Side-Chain Chemistry of an Antibody Interface with a Bacillus Recombinase Domain

A surface crowded with both acidic and basic side chains poses a problem of placement, because a charge that complements one residue may repel its neighbour. The target here, a recombinase zinc beta ribbon domain-containing protein from Bacillus, presented such a surface, interspersed with nonpolar groups. Nothing was measured in a laboratory: the structures and the effect of every substitution were computed.

Target sequence: MAVFTGKMICSHCEKLYKRKNERGIFKWVCQGYDNYSSCKRIIVDENRMVEFISRRLKIEERSEENIYNLIMHKVDRIQVSDKNDFIVHMVNQEPMYMKEGQIQY

Starting antibody Fv: VH: EVKLVESGGGLVKPGGSLKLSCAASGFTFSRYTMSWVRQSPEKRLEWVAEVSFISGAKYYPDTVTGRFTISRDNAKNILYLEMSSLRSEDTAMYYCTRLSDSEDVFGHFEYWGQGTLVTVSA VL: DILLTQSPASLSASVGETVTITCRASENISDFLAWYQQKQGKSPQLLVYNADKLAEGVPSRFSGSGSDTQFSLKINTLQPEDFGTYYCQHYHSSRYTFGGGTKLEIK

Modelled complex:
């Protein structure tokens, strides 16, 4: 079960992002772009997103397994806009706002 | 006081290999993403490797992908860079660096060691 | 990759003068830009991050400004210890490239 399964949504086409493995580095791509080329090409590096969220949560335990499980349970939904601005909707917390360029494409 | 001390540089022929070490002290090593940055004889700076503290993910530019491997030993507080298939253009001063731990932005190099010189010459 | 072009390549100035060094990015990098100082024989040291934020311990005579594609480092009232080479570096999209440097020499 991946940390963002069913949670990352394209604001343009409203389809879920799909997880891809690129030589051991997991990326998330819009299904509208990947399958049908109907959306802007926006690729999200899974580890960079997890690292960003963990820093904003000030998580004291920095083991890989604990952080992924924690992020999976604390994140409700991620909206990816056409301008690559990201809104991370949290369970029982205020949203996190990410600007373009804070994570690797 | 953050301290980063590189070692393992030297003279090597093209096609050869070297392994660099960086001894870290003055901070909780396992809680920081670490990196290597090199400076050519022409004084150009180039980032060459990064290893994440969270996931252990390793990142490289195309110039060194497949030839360089970054690794870390959190028990010994040592960062490594294994270099193979060395070319003359890999000649540089190699710096161990600690990346920022900012909540908002990451990717700038907060602390640098004094460097270790690698010379690749026929 | 995003190209950073620094100008001037070299600059001579006297103690007490105010100088400005520029860095131009080939693409919009928002405020994901840092400045480093490298004194002769030493490693680079962080001066500015996020375009305009001073690193810990950096004197207030240093200031950064700019966004998107145009950035500047200003050094007010130059001191003898300010001479050396200055580099900009971007970290947009977790990619890292450096400018070619600006050498600041005593006149």
């Amino acid at each position: 079960m991946a940390v963002f399964t069913g949670k990352m949504i394209c604001s343009h086409c409203e389809k879920l992002y799909k997880r891809k493995n690129e030589r051991g580095i997991f990326k998330w791509v819009c299904q509208g772009y990947d399958n049908y080329s109907s959306c802007k090409r926006i690729i999200v590096d899974e580890n960079r997103m997890v690292e960003f969220i963990s820093r904003r949560l000030k998580i004291e335990e920095r083991s890989e397994e604990n952080i992924y499980n924690l992020i999976m349970h604390k994140v409700d939904r991620i909206q990816v806009s056409d301008k690559n601005d990201f809104i991370v909707h949290m369970v029982n917390q205020e949203p996190m706002y990410m600007k373009e360029g804070q994570i690797q494409y | 006081e953050v301290k980063l001390v590189e070692s393992g540089g030297g003279l090597v022929k093209p096609g050869g290999s070297l392994k660099l070490s960086c001894a870290a002290s003055g901070f909780t090593f396992s809680r920081y993403t670490m990196s290597w940055v090199r400076q050519s004889p022409e004084k150009r700076l180039e980032w060459v490797a990064e290893v994440s503290f969270i996931s252990g993910a390793k990142y490289y530019p195309d110039t060194v992908t497949g030839r360089f491997t970054i690794s870390r030993d959190n028990a010994k507080n040592i960062l490594y860079l294994e270099m193979s298939s060395l070319r003359s253009e890999d000649t540089a001063m190699y710096y161990c660096t600690r990346l920022s731990d900012s909540e908002d932005v990451f990717g700038h190099f907060e602390y640098w060691g004094q460097g270790t010189l690698v010379t690749v010459s026929a | 990759d995003i190209l950073l072009t620094q100008s001037p390549a070299s600059l001579s100035a006297s103690v007490g003068e105010t100088v400005t060094i520029t860095c131009r990015a080939s693409e919009n990098i928002s405020d994901f830009l840092a400045w480093y100082q490298q004194k002769q024989g030493k490693s680079p040291q962080l001066l500015v991050y996020n375009a305009d934020k001073l690193a810990e311990g950096v004197p207030s005579r240093f200031s950064g400004s700019g966004s998107d594609t145009q950035f500047s480092l200003k050094i007010n009232t130059l001191q003898p210890e300010d001479f050396g080479t200055y580099y900009c570096q971007h970290y947009h999209s977790s990619r890292y490239t450096f400018g070619g440097g600006t050498k600041l020499e005593i006149k």

HC and LC denote the antibody's heavy and light chains, each numbered sequentially. Every round altered the parent, the best design up to that point, and was judged against it.

1. HC R31N replaced a CDR-H1 arginine that lay against target R62 and hydrogen-bonded to it through the backbone. The variant ranked level with the parent and was set aside. Asparagine still rested on R62 without that bond, while HC S52 and Y59 gained hydrogen bonds to target N47. The gains and losses may have cancelled.

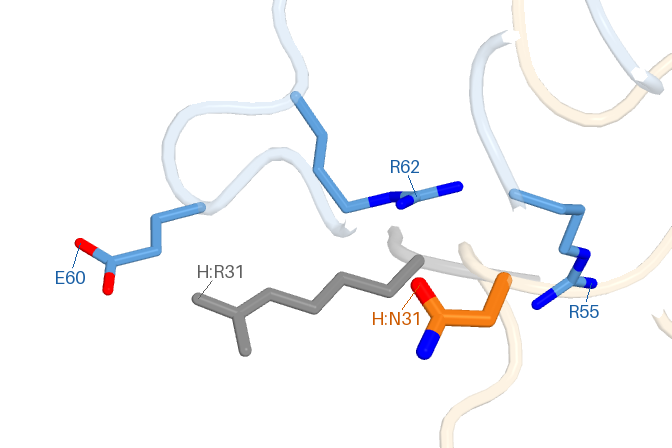
HC R31N beside target R55, E60 and R62, with the old side chain gray, the new one orange and target residues blue. Each close-up shows one of several predicted models, with close polar atoms joined by dashes; the description keeps to bonds found in a majority of the models.

2. HC T33N changed a CDR-H1 threonine that only grazed target R55. The result scored above the parent and succeeded it. N33 formed a hydrogen bond to target E51, suggesting that the longer amide could offer a donor to a carboxylate that threonine had not engaged.

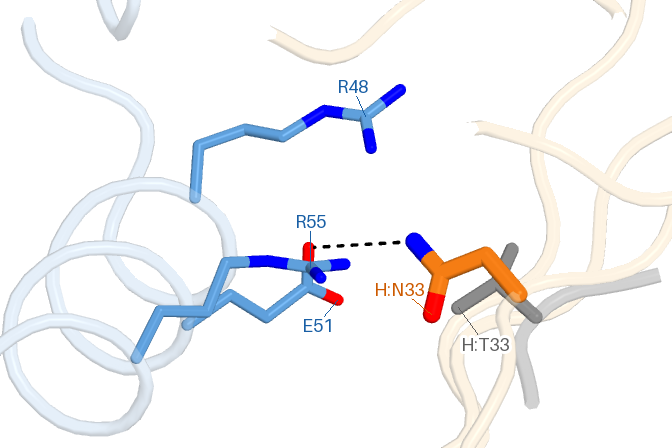
HC T33N with target R48, E51 and R55.

3. HC I54F enlarged a CDR-H2 residue in contact with target E51 and S54. The ranking hardly moved, and isoleucine stayed. The ring spread across target V50, E51, E64, I67 and Y68, so this helical surface apparently had room for extra bulk without rewarding it.

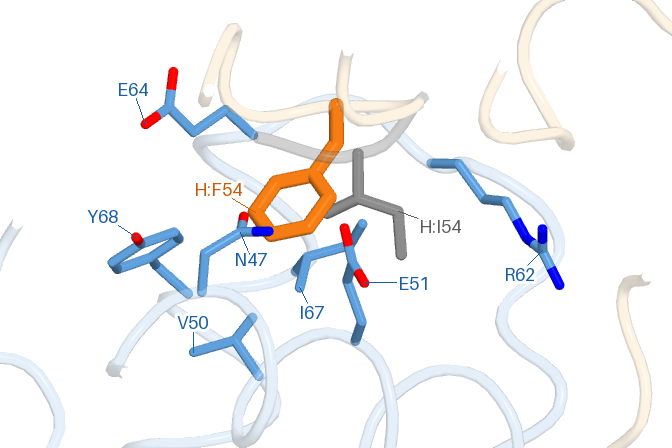
HC I54F among target N47, V50, E51, R62, E64, I67 and Y68.

4. HC E50D shortened the CDR-H2 acid that formed a salt bridge with target R48. This was a poorer predicted binder and was discarded. Aspartate kept the bridge, although LC F32 lost contact with target G101. Reaching R48 with a shorter side chain may have shifted the fit elsewhere.

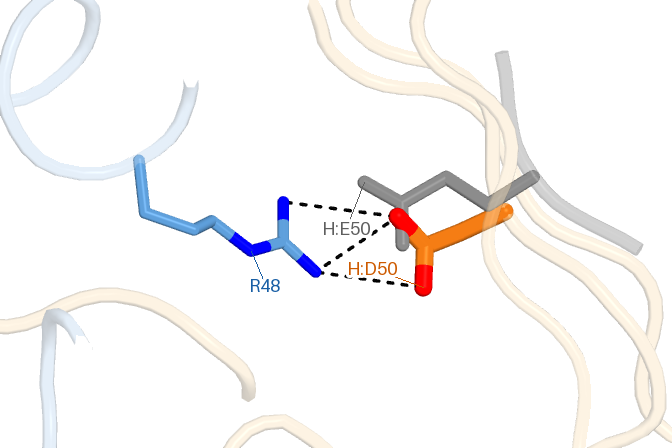
HC E50D and target R48.

5. HC N33D placed an acid where the amide had hydrogen-bonded to target E51. The design ranked far lower and was rejected. No reliable binding arrangement emerged, so its contacts could not be read. Aspartate is nearly the same shape as asparagine, which points to the likely cause: a donor had become a negative charge facing another carboxylate.

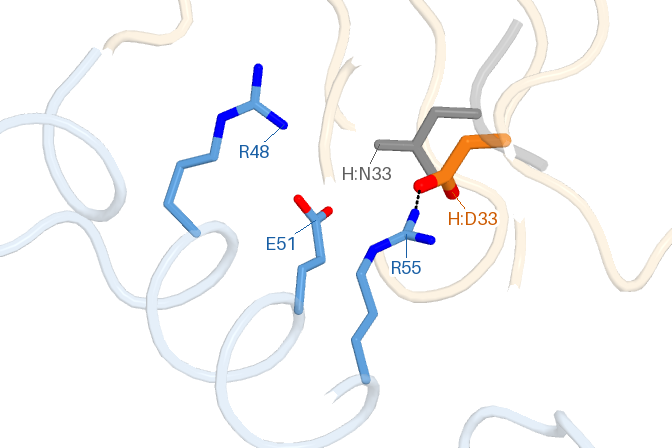
HC N33D with target R48, E51 and R55.

6. HC D101F altered a CDR-H3 aspartate that, in this parent, made a backbone hydrogen bond to target R55. It scored about the same and was not retained. Phenylalanine lay against target E51 and R55, and HC Y59 gained contact with target I25. The new packing perhaps offset the lost bond.

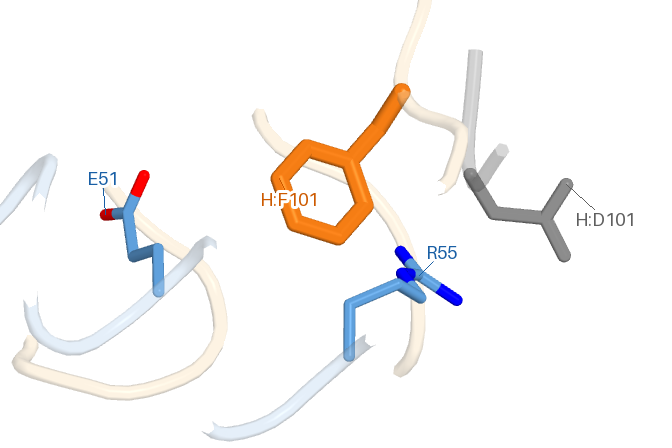
HC D101F next to target E51 and R55.

7. LC D31F removed the CDR-L1 acid paired with target K99. Predicted binding was essentially unchanged, and the parent stood. The ring found no stable partner, and neighbouring LC F32 also let go of K99, implying that these contacts contributed little.

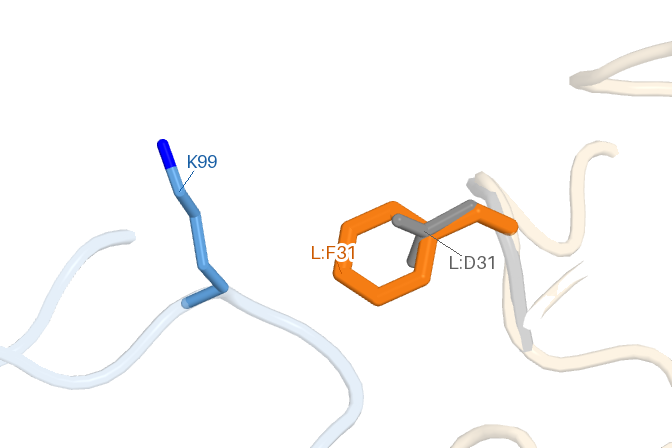
LC D31F and target K99.

8. HC R31N was tried again, now alongside HC N33, in a parent whose arginine lay against target E60 and formed a salt bridge with it. The variant ranked higher and became the parent. N31 settled against target R62, HC S52 hydrogen-bonded to target N47, and HC I54 gained contact with target E64 and Y68. The smaller residue may have let CDR-H2 seat more closely. Given round 1, its benefit seemed to depend on N33.

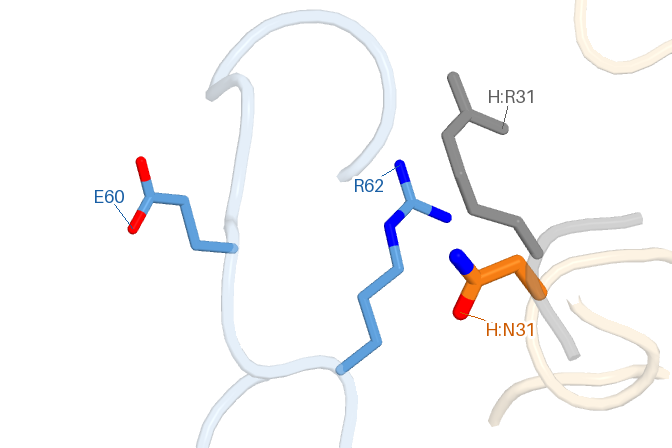
HC R31N with target E60 and R62.

9. LC S94A stripped the hydroxyl from a CDR-L3 serine that touched and hydrogen-bonded to target R48. It scored below the parent and was dropped. Alanine scarcely reached R48, and a new contact between HC V105 and target Q102 did not compensate. A small polar group probably suited the arginine better than a methyl did.

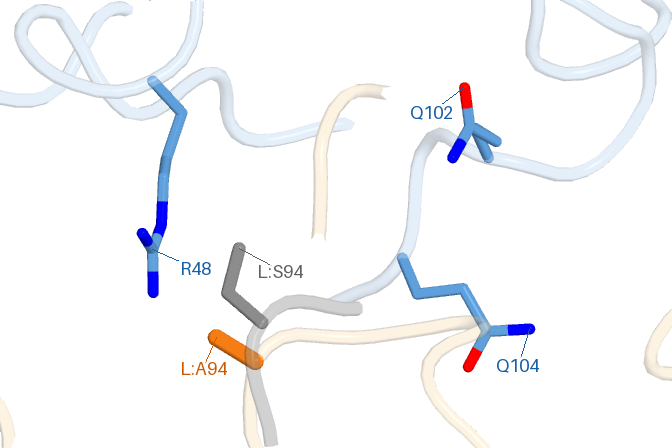
LC S94A near target R48, Q102 and Q104.

10. HC S55R lengthened a CDR-H2 residue that had hydrogen-bonded to target N47. This gave a better predicted binder, which was carried forward. The arginine lay along target E64 and Y68 and formed a salt bridge with E64. HC F53 also gained packing on target E51 and S54, and HC N31 bonded to the backbone of target E60. Together these gains apparently outweighed the loss of several hydrogen bonds to N47 and the nearby positive charge of target R19.

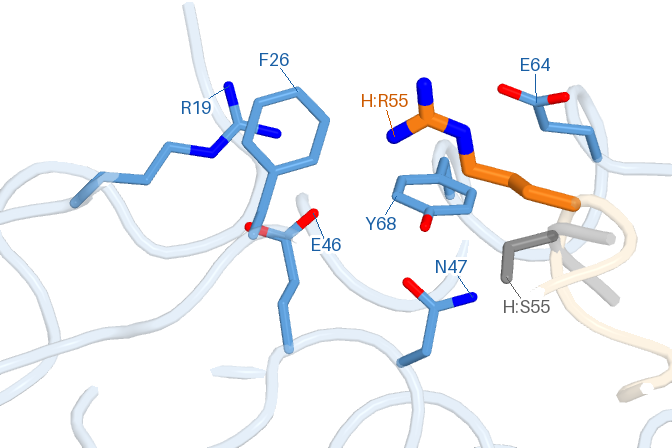
HC S55R among target R19, F26, E46, N47, E64 and Y68.

11. HC F106L trimmed a CDR-H3 ring that nestled against target F52, R55, Q102 and I103. The two designs ranked alike, and phenylalanine was kept. Leucine retained only the contact with R55; the contacts did not explain why losing the rest cost so little.

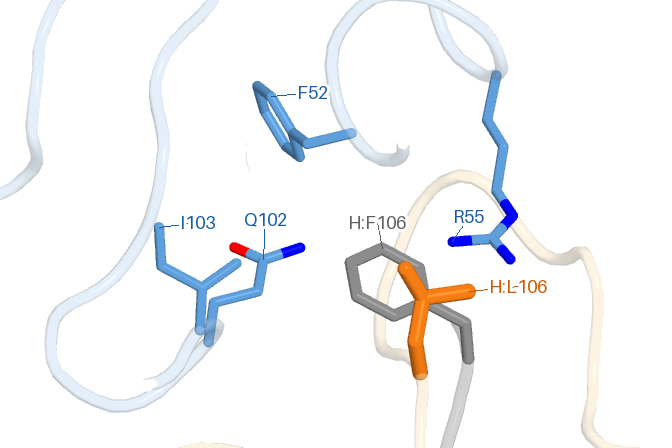
HC F106L with target F52, R55, Q102 and I103.

12. HC S102L added nonpolar bulk to a CDR-H3 position that merely brushed target R55. It scored on a par with the parent, which remained in place. Leucine made no firmer contact, so this side chain probably lay outside the working interface.

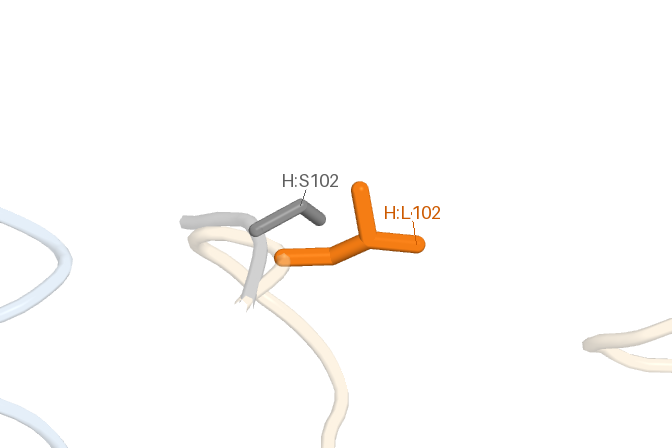
HC S102L, with no target residue close enough to be drawn.

13. HC E50W put an indole in place of the glutamate that paired with target R48 and sat near the like charge of target E51. The variant scored far below the parent and was abandoned. Tryptophan only skimmed target N47, the salt bridge vanished, and HC F53 lost its hold on target S54 and I67. Taken with round 4, this suggested that both the charge and the dimensions of glutamate mattered.

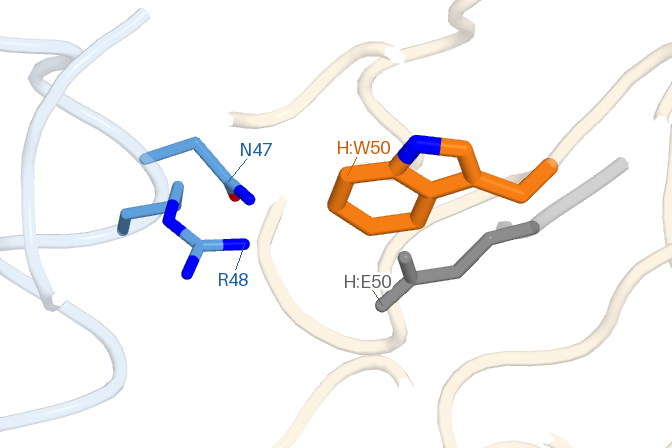
HC E50W beside target N47 and R48.

14. LC H92Q exchanged a CDR-L3 histidine that rested on target G101. It ranked lower and was not adopted. Glutamine made only glancing contact with target G101 and Q102, and LC F32 also left G101, although HC F106 and LC Y91 gained backbone hydrogen bonds to Q102. A flat ring may cover the exposed backbone of a glycine better than a flexible amide can.

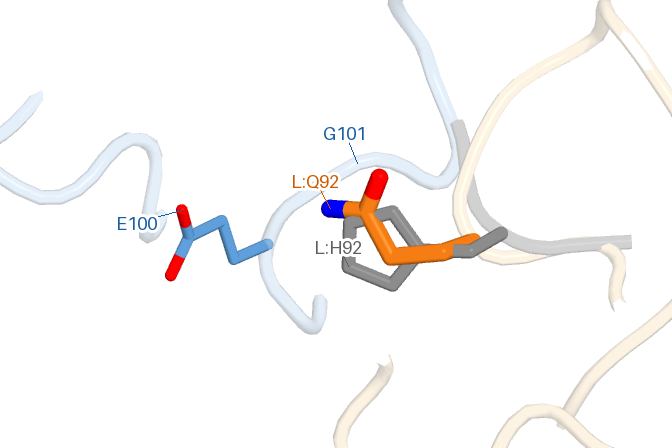
LC H92Q with target E100 and G101.

15. HC D101Y replaced an aspartate that by now formed salt bridges with target R55 and R62. The outcome was a poorer predicted binder, so aspartate stayed. Tyrosine lay against both arginines and hydrogen-bonded to R62, but HC N31 lost its bonds to target E60 and R62. A ring may have cost more here than in round 6 because this parent had salt bridges to lose, though the rings also differed.

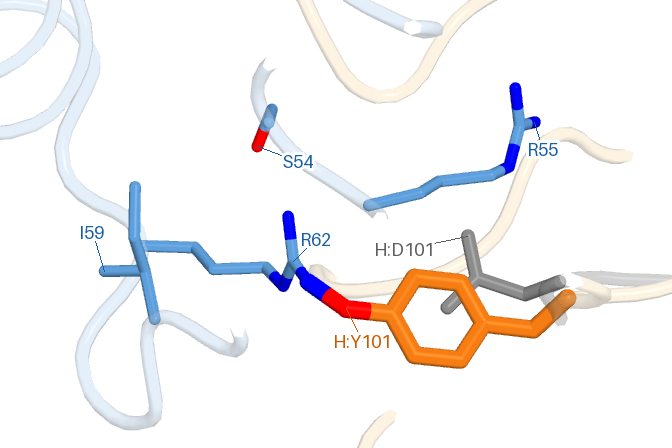
HC D101Y near target S54, R55, I59 and R62.

16. LC S93G removed the side chain of a CDR-L3 residue whose backbone hydrogen-bonded to that of target G101. The rank was much the same, and serine was retained. Glycine preserved the bond, as expected for an interaction that needs no side chain.

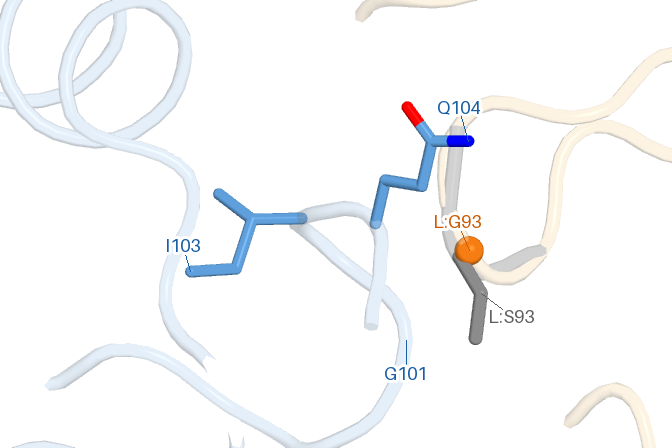
LC S93G with target G101, I103 and Q104.

17. LC D31E extended the acid paired with target K99. It scored neither clearly above nor below the parent and was not kept. The salt bridge persisted, and LC S94 gained a hydrogen bond to target R48. As in round 7, the position seemed largely indifferent to its side chain.

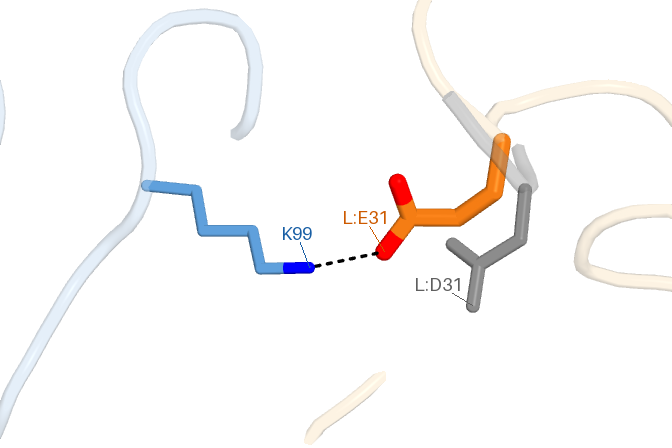
LC D31E and target K99.

The best design came from round 10 and carried HC R31N, T33N and S55R. It ranked far higher than the starting antibody, and its interface was predicted with confidence.

Final sequence: VH: EVKLVESGGGLVKPGGSLKLSCAASGFTFSNYNMSWVRQSPEKRLEWVAEVSFIRGAKYYPDTVTGRFTISRDNAKNILYLEMSSLRSEDTAMYYCTRLSDSEDVFGHFEYWGQGTLVTVSA VL: DILLTQSPASLSASVGETVTITCRASENISDFLAWYQQKQGKSPQLLVYNADKLAEGVPSRFSGSGSDTQFSLKINTLQPEDFGTYYCQHYHSSRYTFGGGTKLEIK

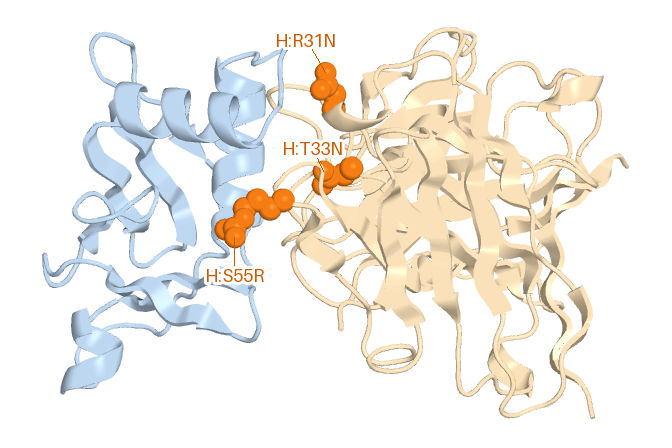
The final complex, with the target pale blue, the binder pale orange and side chains that differ from the start as orange spheres.

The predictions favored close matching of the target's charged helical face: a full-length glutamate at HC 50 for target R48, a neutral hydrogen-bond donor at HC 33 for target E51, and an aspartate at HC 101 for target R55 and R62. With HC N33 present, they also favored asparagine at HC 31 against target R62 and arginine at HC 55 reaching target E64 and Y68. On the light chain, they preferred serine at LC 94 beside target R48 and histidine at LC 92 over target G101.

HC F53 and I54 supplied packing around target I67, while HC E103 and D104 paired with target K58 and R56, although of these only position 54 was varied. HC 54, 102 and 106 and LC 31 and 93 tolerated the replacements tried without gaining from them. The predictions weighed most heavily against an acid at HC 33 and a bulky aromatic at HC 50, and they also disfavored shortening HC E50 or giving up the established salt bridges of HC D101.